# Shaping an antibody against a heavy metal-associated domain

Let's begin with a cysteine. It sits in a loop, in the Met-x-Cys-x-x-Cys motif that heavy metal-associated domains typically use to hold a metal ion. Our target is a heavy metal-associated domain-containing protein from Methanogenium, and our binder is an antibody Fv.

Here is the target: MPDGNNPKIHLPIKGMVCEGCVESVKKALESVEGVERAEVSLENNEAVVTYDPVHATKNTLRKAVQSAGYEVVD

And here is the starting antibody: VH: EVQLVESGGGLVQPGGSLRLSCAASGYTFSKSVIHWVRQAPGKGLEWIGGININDGSTIFSPKFKGRFTISADTSKNTAYLQMNSLRAEDTAVYYCARLSNKKGFDYWGQGTLVTVSS VL: DIQMTQSPSSLSASVGDRVTITCRASSSISDYFLHWYQQKPGKAPKLLIYSASSLQSGVPSRFSGSRSGTDFTLTISSLQPEDFATYYCQQSLSDWTFGQGTKVEIK

Structure prediction before any mutation:
Amino acid sequence: MPDGNNPKIHLPIKGMVCEGCVESVKKALESVEGVERAEVSLENNEAVVTYDPVHATKNTLRKAVQSAGYEVVD
Amino acid sequence: EVQLVESGGGLVQPGGSLRLSCAASGYTFSKSVIHWVRQAPGKGLEWIGGININDGSTIFSPKFKGRFTISADTSKNTAYLQMNSLRAEDTAVYYCARLSNKKGFDYWGQGTLVTVSS
Amino acid sequence: DIQMTQSPSSLSASVGDRVTITCRASSSISDYFLHWYQQKPGKAPKLLIYSASSLQSGVPSRFSGSRSGTDFTLTISSLQPEDFATYYCQQSLSDWTFGQGTKVEIK
Repeated sequence: MPDGNNPKIHLPIKGMVCEGCVESVKKALESVEGVERAEVSLENNEAVVTYDPVHATKNTLRKAVQSAGYEVVD
Repeated sequence: EVQLVESGGGLVQPGGSLRLSCAASGYTFSKSVIHWVRQAPGKGLEWIGGININDGSTIFSPKFKGRFTISADTSKNTAYLQMNSLRAEDTAVYYCARLSNKKGFDYWGQGTLVTVSS
Repeated sequence: DIQMTQSPSSLSASVGDRVTITCRASSSISDYFLHWYQQKPGKAPKLLIYSASSLQSGVPSRFSGSRSGTDFTLTISSLQPEDFATYYCQQSLSDWTFGQGTKVEIK
């Protein structure tokens, strides 16, 4: 699998009102197998996730965000 | 230049209600998070709660949940703190502040005084 | 819940003195979540240092922040007349907890 060519996905997120919110989402996403990195933006209400699609899907990423207590907006 | 201006403070009787306003200018209000912090006379800073202006989500200190609500009107670039069932211990200067990621509260208003007295 | 215990609660110092204020977190937090504010009487707090050690724009270089374990330190290397104020630390990880403040007074 080409690690340096992993795709990025933008996940719009509702409910981030604090700096701890940003860190919780980041940690949850980066704990998913296949996630290379997660960049969470408070001002843009989103996470940009670089991931290996063999190991992770949009749905697994959404579930990680939900487990952290936040909602991915479709 | 970023500015936050609180208004709506004043004298109110115990059990009363009051709505404070936080008017914002100098930046894109809809892409911001505003928090309310109060300071009783001679005391330290106490966090109340906040709102993400973009999506309307709120968070509250458990101490204030149920008595205070936070809202915003993006057409007026203004956030609001609605305070109900006021008590003498709610007497304080109320500040609004903008949350900036990795910087905490980078801009504050000058505060508005609320006095709860019979 | 992360409590911030600030010490001392007040101190007296002379212009030119080196001043050190400590803020202890009840559990480990990242530098990212620790901020320092300066508040003068009758004025709003003003962001001084963010993310433990980064100076906010316009803050003089005599101010610095550092950390050792769960102890965060604000240092003023040479106190100036305009530095007599109350200083607050704040953690932003959860519940937005402020320290109780340290008042720096003229000796």

That cysteine is the target's Cys18, and numbering runs sequentially along each chain shown, including the antibody's. Every structure and binding effect here is predicted, and none is measured. Each step mutates the best design so far, which we'll call the template.

## 1. Light-chain S92L

We start in CDR-L3, where light-chain S92L trades a small hydroxyl side chain for a larger, greasy one. The starting antibody has no reliable placement on the target, so we can't say what Ser92 touches. The prediction is essentially unchanged. Leucine leaves the placement unresolved, and we keep serine.

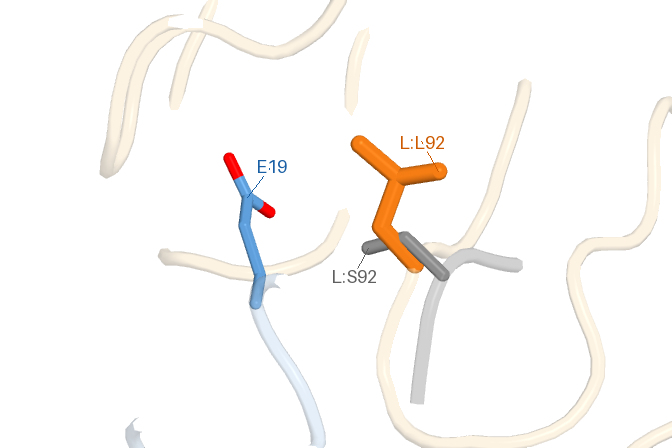
Light-chain S92L, with the old side chain in gray, the new one in orange and target Glu19 in blue. In every panel, a dashed line is a polar contact in that particular model; the discussion ignores those that don't recur across predictions.

## 2. Heavy-chain D55N

Over in CDR-H2, heavy-chain D55N removes a negative charge while roughly preserving shape. The partners of Asp55 are unknown at this stage. The mutant underperforms in silico and is dropped. Perhaps the charge matters, but neither complex is defined well enough to show how.

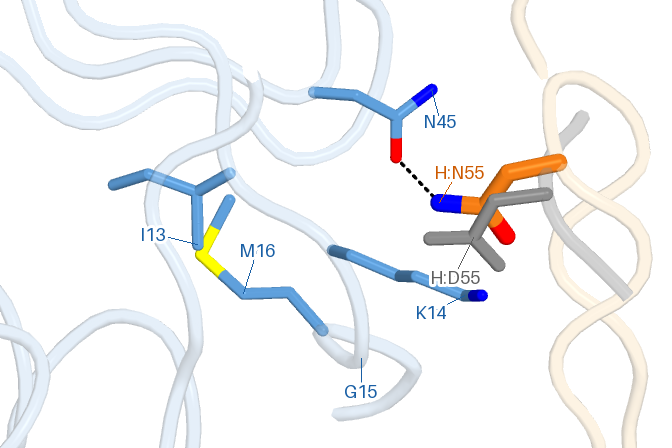
Heavy-chain D55N, with target Ile13 through Met16 and Asn45.

## 3. Heavy-chain V33K, N52Q and K102Y

Now each heavy-chain CDR changes: V33K adds a charge to CDR-H1, N52Q lengthens an amide in CDR-H2, and K102Y puts a ring in CDR-H3. We have no trustworthy contacts for the old residues. Together the mutations give a predicted loss, which we can't pin on any one of them.

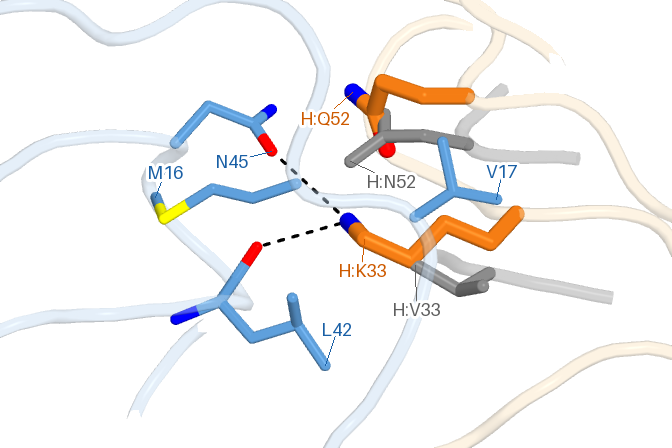
Heavy-chain V33K and N52Q, with target Met16, Val17, Leu42 and Asn45.

## 4. Heavy-chain G104R

Heavy-chain G104R replaces a CDR-H3 glycine, whose contacts are unresolved, with a long, positive arginine. This design underperforms the template in silico. The loop may need glycine's small size or backbone freedom, though we have no dependable complex to check that against.

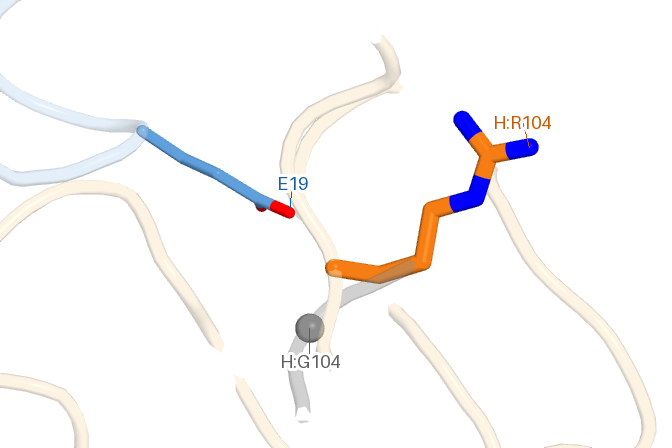
Heavy-chain G104R, shown with target Glu19.

## 5. Heavy-chain N52Y

Back in CDR-H2, heavy-chain N52Y swaps a compact amide, with no known partners yet, for an aromatic ring. We get a predicted loss, so asparagine stays. The mutant's position on the target is uncertain too, and offers no explanation.

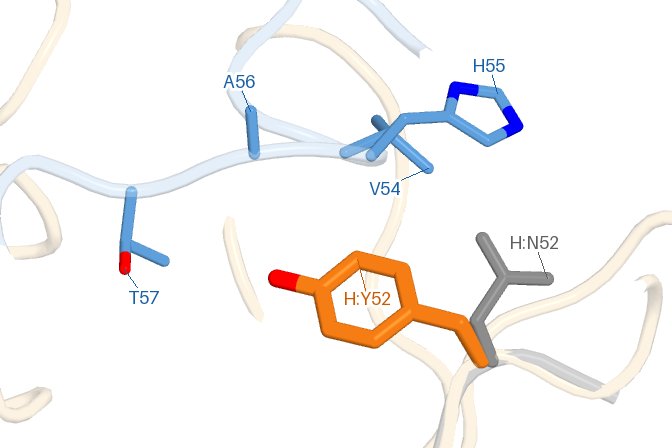
Heavy-chain N52Y, with the old binder laid onto the new pose and target Val54 through Thr57 drawn.

## 6. Heavy-chain I51L, N101H and G104Q

Here heavy-chain I51L moves a side-chain branch in CDR-H2, while N101H and G104Q add bulk to CDR-H3. What the old residues touch is again unclear. In silico, the combination underperforms, and no firm placement emerges. Both designs that replace heavy-chain Gly104 have now lost ground, although here the other mutations could be responsible.

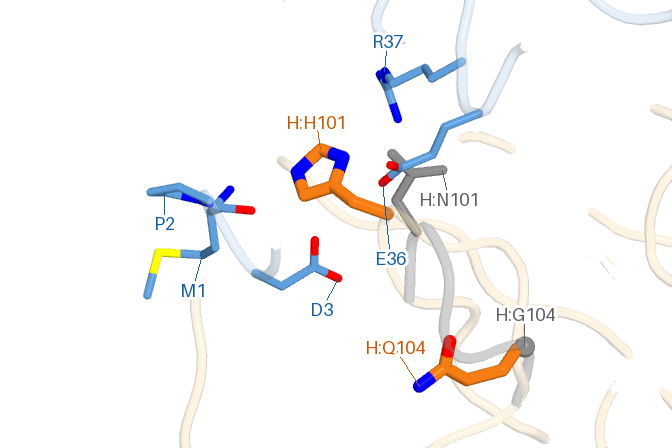
Heavy-chain N101H and G104Q, with the old binder superposed on the new pose beside target Met1, Pro2, Asp3, Glu36 and Arg37.

## 7. Heavy-chain N52Y and S57T, light-chain Y32D

Heavy-chain N52Y returns with its CDR-H2 neighbour S57T, and light-chain Y32D puts an acid in CDR-L1. None of the old residues has contacts we can trust. The result is a predicted loss. That is consistent with N52Y alone, so we learn little about its companions.

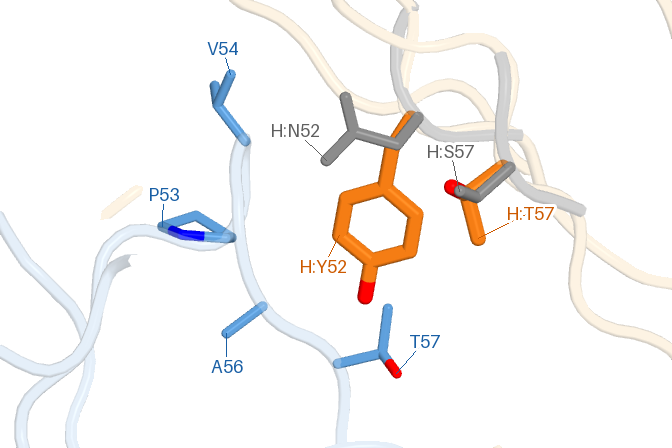
Heavy-chain N52Y and S57T, with the old binder overlaid on the new pose and target Pro53, Val54, Ala56 and Thr57 shown.

## 8. Heavy-chain I59A

Heavy-chain I59A trims a CDR-H2 isoleucine, its partners still undefined, down to a methyl group. The design comes out about level in silico. We do get a modelled contact, with the alanine resting against the target's hydrophobic Val17. It brings no predicted advantage, so the starting antibody remains the template.

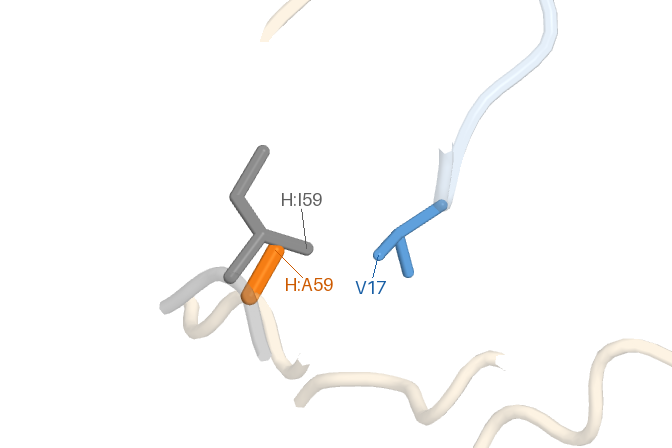
Heavy-chain I59A, shown with target Val17.

## 9. Light-chain S92G, L93Y and W96I

Now we rework CDR-L3. Light-chain S92G removes a side chain, L93Y adds a ring with a hydroxyl, and W96I shrinks a bulky tryptophan. The old residues have no established contacts.

The outcome is a large predicted gain, and this becomes the template. Light-chain Gly92 forms a backbone-to-backbone hydrogen bond with target Gly20. Light-chain Tyr93 grazes target Gly20, Glu23 and Lys27, while light-chain Ile96 makes no lasting contact. A glycine on the target leaves its backbone accessible, and the reshaped loop plausibly fits against it more closely. The credit belongs to the mutations as a group.

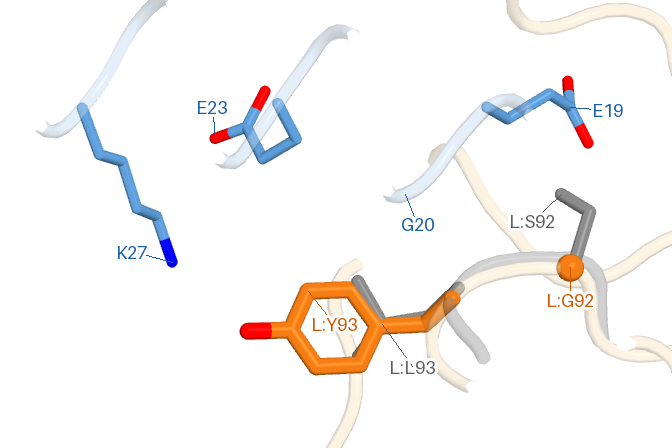
Light-chain L93Y and S92G, with target Glu19, Gly20, Glu23 and Lys27.

## 10. Light-chain Y32D

Light-chain Y32D now comes on its own. In the template, this CDR-L1 tyrosine only brushes target Glu19. The mutant outperforms in silico, and we carry it forward. Aspartate brushes that same glutamate, and two acids are hardly natural partners, so the contacts don't explain the gain. Notice that this mutation was in the losing combination of step 7: a group's result needn't apply to each member, especially on a different template.

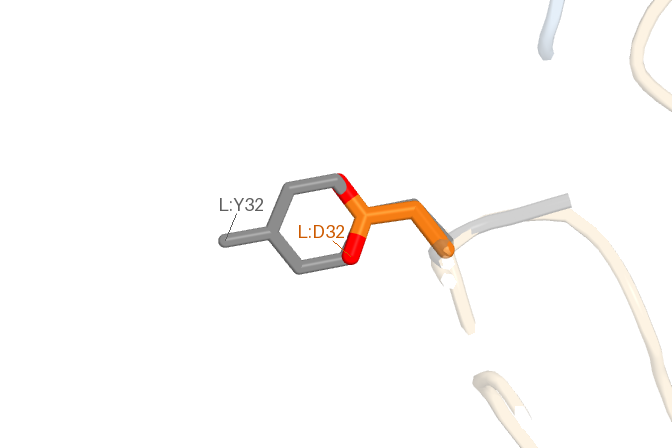
Light-chain Y32D, with no target residue near enough to draw.

## 11. Light-chain D95P

Light-chain D95P puts proline into CDR-L3, replacing an aspartate that has no persistent contact with the target. A predicted gain follows, and the template takes on the mutation.

Proline has no stable contact either, but look at what happens elsewhere. Heavy-chain His35 now packs against target Val17, light-chain His35 against target Glu19, and light-chain Tyr93 against target Gly20. Proline restricts the backbone, so it may hold the loop in a shape that seats both chains better. Shedding a negative charge could also help at this acidic site.

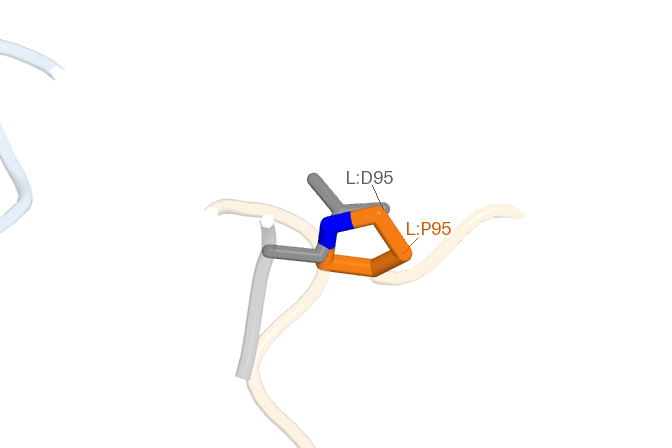
Light-chain D95P, with the target too distant to appear.

## 12. Heavy-chain D55N, light-chain F33L and G92N

This step combines heavy-chain D55N with light-chain F33L and G92N. In the template, heavy-chain Asp55 lies against target Lys14 and hydrogen-bonds to the backbone of target Gly15. Light-chain Phe33, in CDR-L1, covers target Glu19 and Glu23, and light-chain Gly92 bonds to target Gly20.

The combination underperforms in silico and is set aside. Heavy-chain Asn55 stays against Lys14 but moves its hydrogen bond to target Asn45. On the light chain, Leu33 reaches only Glu19, and His35 loses its packing on that residue. Light-chain Asn92 keeps the Gly20 bond, and also touches Glu19 and bonds to its backbone. Lost packing, or the missing charge beside a lysine, may outweigh those additions, but we can't separate the causes.

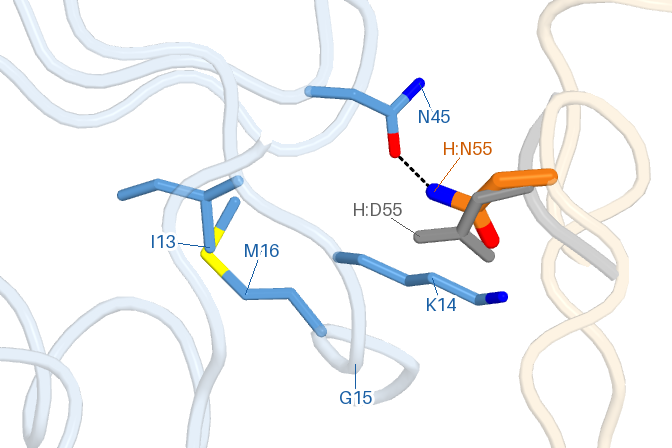
Heavy-chain D55N, alongside target Ile13, Lys14, Gly15, Met16 and Asn45.

## 13. Heavy-chain N101V

Heavy-chain N101V makes a CDR-H3 position hydrophobic. The asparagine sits against target Val22 and Leu42 and has a backbone hydrogen bond to target Glu43. In silico it's roughly a tie, so the template stands. Valine retains only the Leu42 contact, and heavy-chain Leu99 loses its own packing on Leu42. Those lost contacts may be modest contributors, or valine's greasiness may compensate.

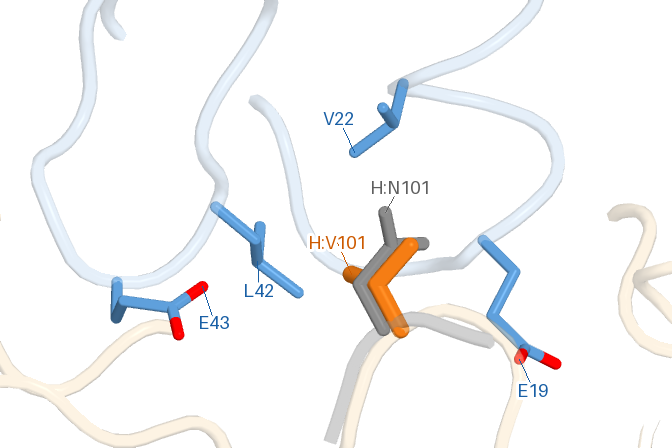
Heavy-chain N101V, with target Glu19, Val22, Leu42 and Glu43.

## 14. Heavy-chain I53P and N101V, light-chain I29V

We take heavy-chain N101V again, adding heavy-chain I53P in CDR-H2 and light-chain I29V in CDR-L1. The asparagine has the contacts we just saw, and neither isoleucine consistently meets the target.

There is no clear predicted change, and nothing is carried forward. Of the new residues, only heavy-chain Val101 holds a contact, with target Leu42. Elsewhere on the heavy chain, His35 loses its packing on target Val17, Leu99 its packing on target Leu42, and Lys103 its backbone bond to target Glu19. The contacts don't tell us why this costs so little.

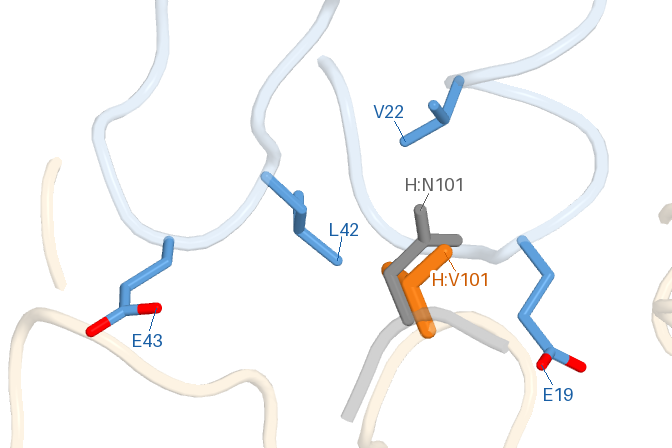
Heavy-chain N101V in this combination, with target Glu19, Val22, Leu42 and Glu43.

## 15. Heavy-chain I53P

What about heavy-chain I53P alone, replacing an isoleucine with no regular target partner? The prediction stays about even, and we keep the template. Proline finds no partner either. Heavy-chain Lys31 gains a contact with target Glu43, while heavy-chain Asn101 loses its backbone bond there and heavy-chain Leu99 comes off target Leu42. These shifts may roughly cancel.

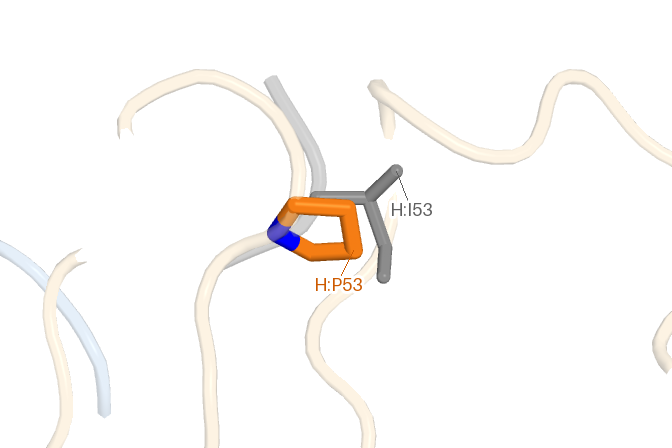
Heavy-chain I53P, with no target residue within drawing distance.

## 16. Light-chain F33Y

Light-chain F33Y adds a hydroxyl to the ring lying across target Glu19 and Glu23. The mutation is about neutral in silico, so phenylalanine stays. Tyrosine covers the same glutamates, which suggests that the ring does the work and the hydroxyl adds little.

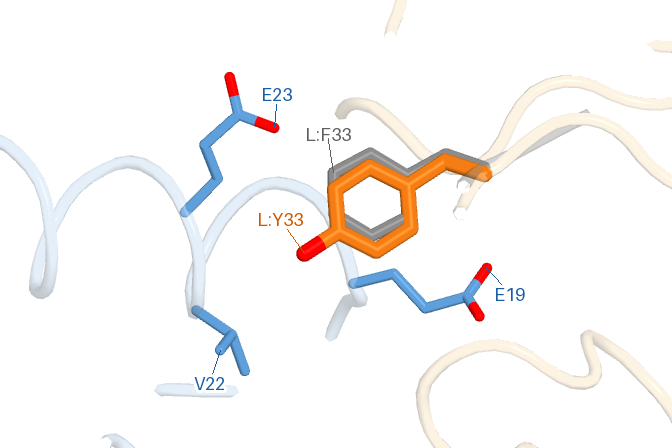
Light-chain F33Y, with target Glu19, Val22 and Glu23.

## What this target wants

The best design is the template from step 11, a large predicted gain over the start, with a confidently modelled interface. It carries light-chain Y32D, S92G, L93Y, D95P and W96I, and its heavy chain is unchanged.

Here is its sequence: VH: EVQLVESGGGLVQPGGSLRLSCAASGYTFSKSVIHWVRQAPGKGLEWIGGININDGSTIFSPKFKGRFTISADTSKNTAYLQMNSLRAEDTAVYYCARLSNKKGFDYWGQGTLVTVSS VL: DIQMTQSPSSLSASVGDRVTITCRASSSISDDFLHWYQQKPGKAPKLLIYSASSLQSGVPSRFSGSRSGTDFTLTISSLQPEDFATYYCQQGYSPITFGQGTKVEIK

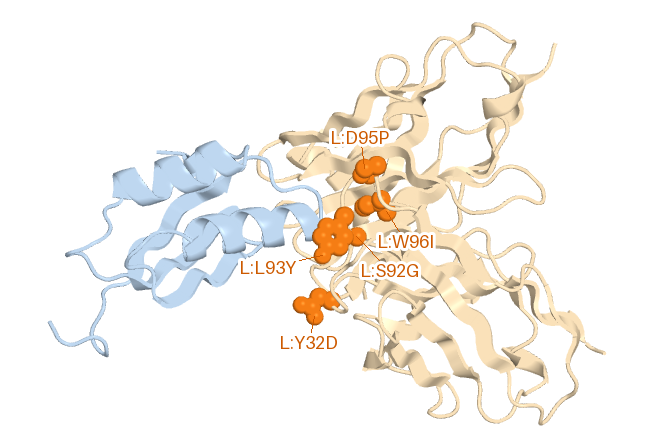
The whole final complex, with the target pale blue, the binder pale orange and side chains that differ from the start as orange spheres.

The predictions favor a binder that surrounds target Glu19. Heavy-chain Lys102, Lys103 and Gly104 offer it backbone hydrogen bonds, light-chain His35 bonds to it too, and heavy-chain Leu99 and light-chain Phe33 pack against it. At light-chain position 33, either phenylalanine or tyrosine serves. Next door, the favored CDR-L3 meets target Gly20 with the backbone of light-chain Gly92, while light-chain Tyr93 covers Gly20 and hydrogen-bonds to target Glu23. Light-chain Pro95 and Asp32 each bring a predicted gain with little or no direct contact.

The target's hydrophobic Val17, Cys18 and Leu42 are met by aliphatic side chains, heavy-chain Val33, Ile59 and Leu99, with heavy-chain His35 bonding to the Val17 backbone. Small polar residues, heavy-chain Asn52, Asp55 and Ser57, bond to the backbone of target Gly15 and Met16. Heavy-chain positions 53 and 101 tolerate proline and valine, respectively.

As for what to avoid, the predictions disfavor tyrosine at heavy-chain 52, asparagine at heavy-chain 55 and arginine at heavy-chain 104, though each is tested alone only on the poorly placed starting antibody. What they favor is compact residues where the antibody approaches the target's backbone, rings across its glutamates, and a CDR-L3 shaped to sit close against Gly20.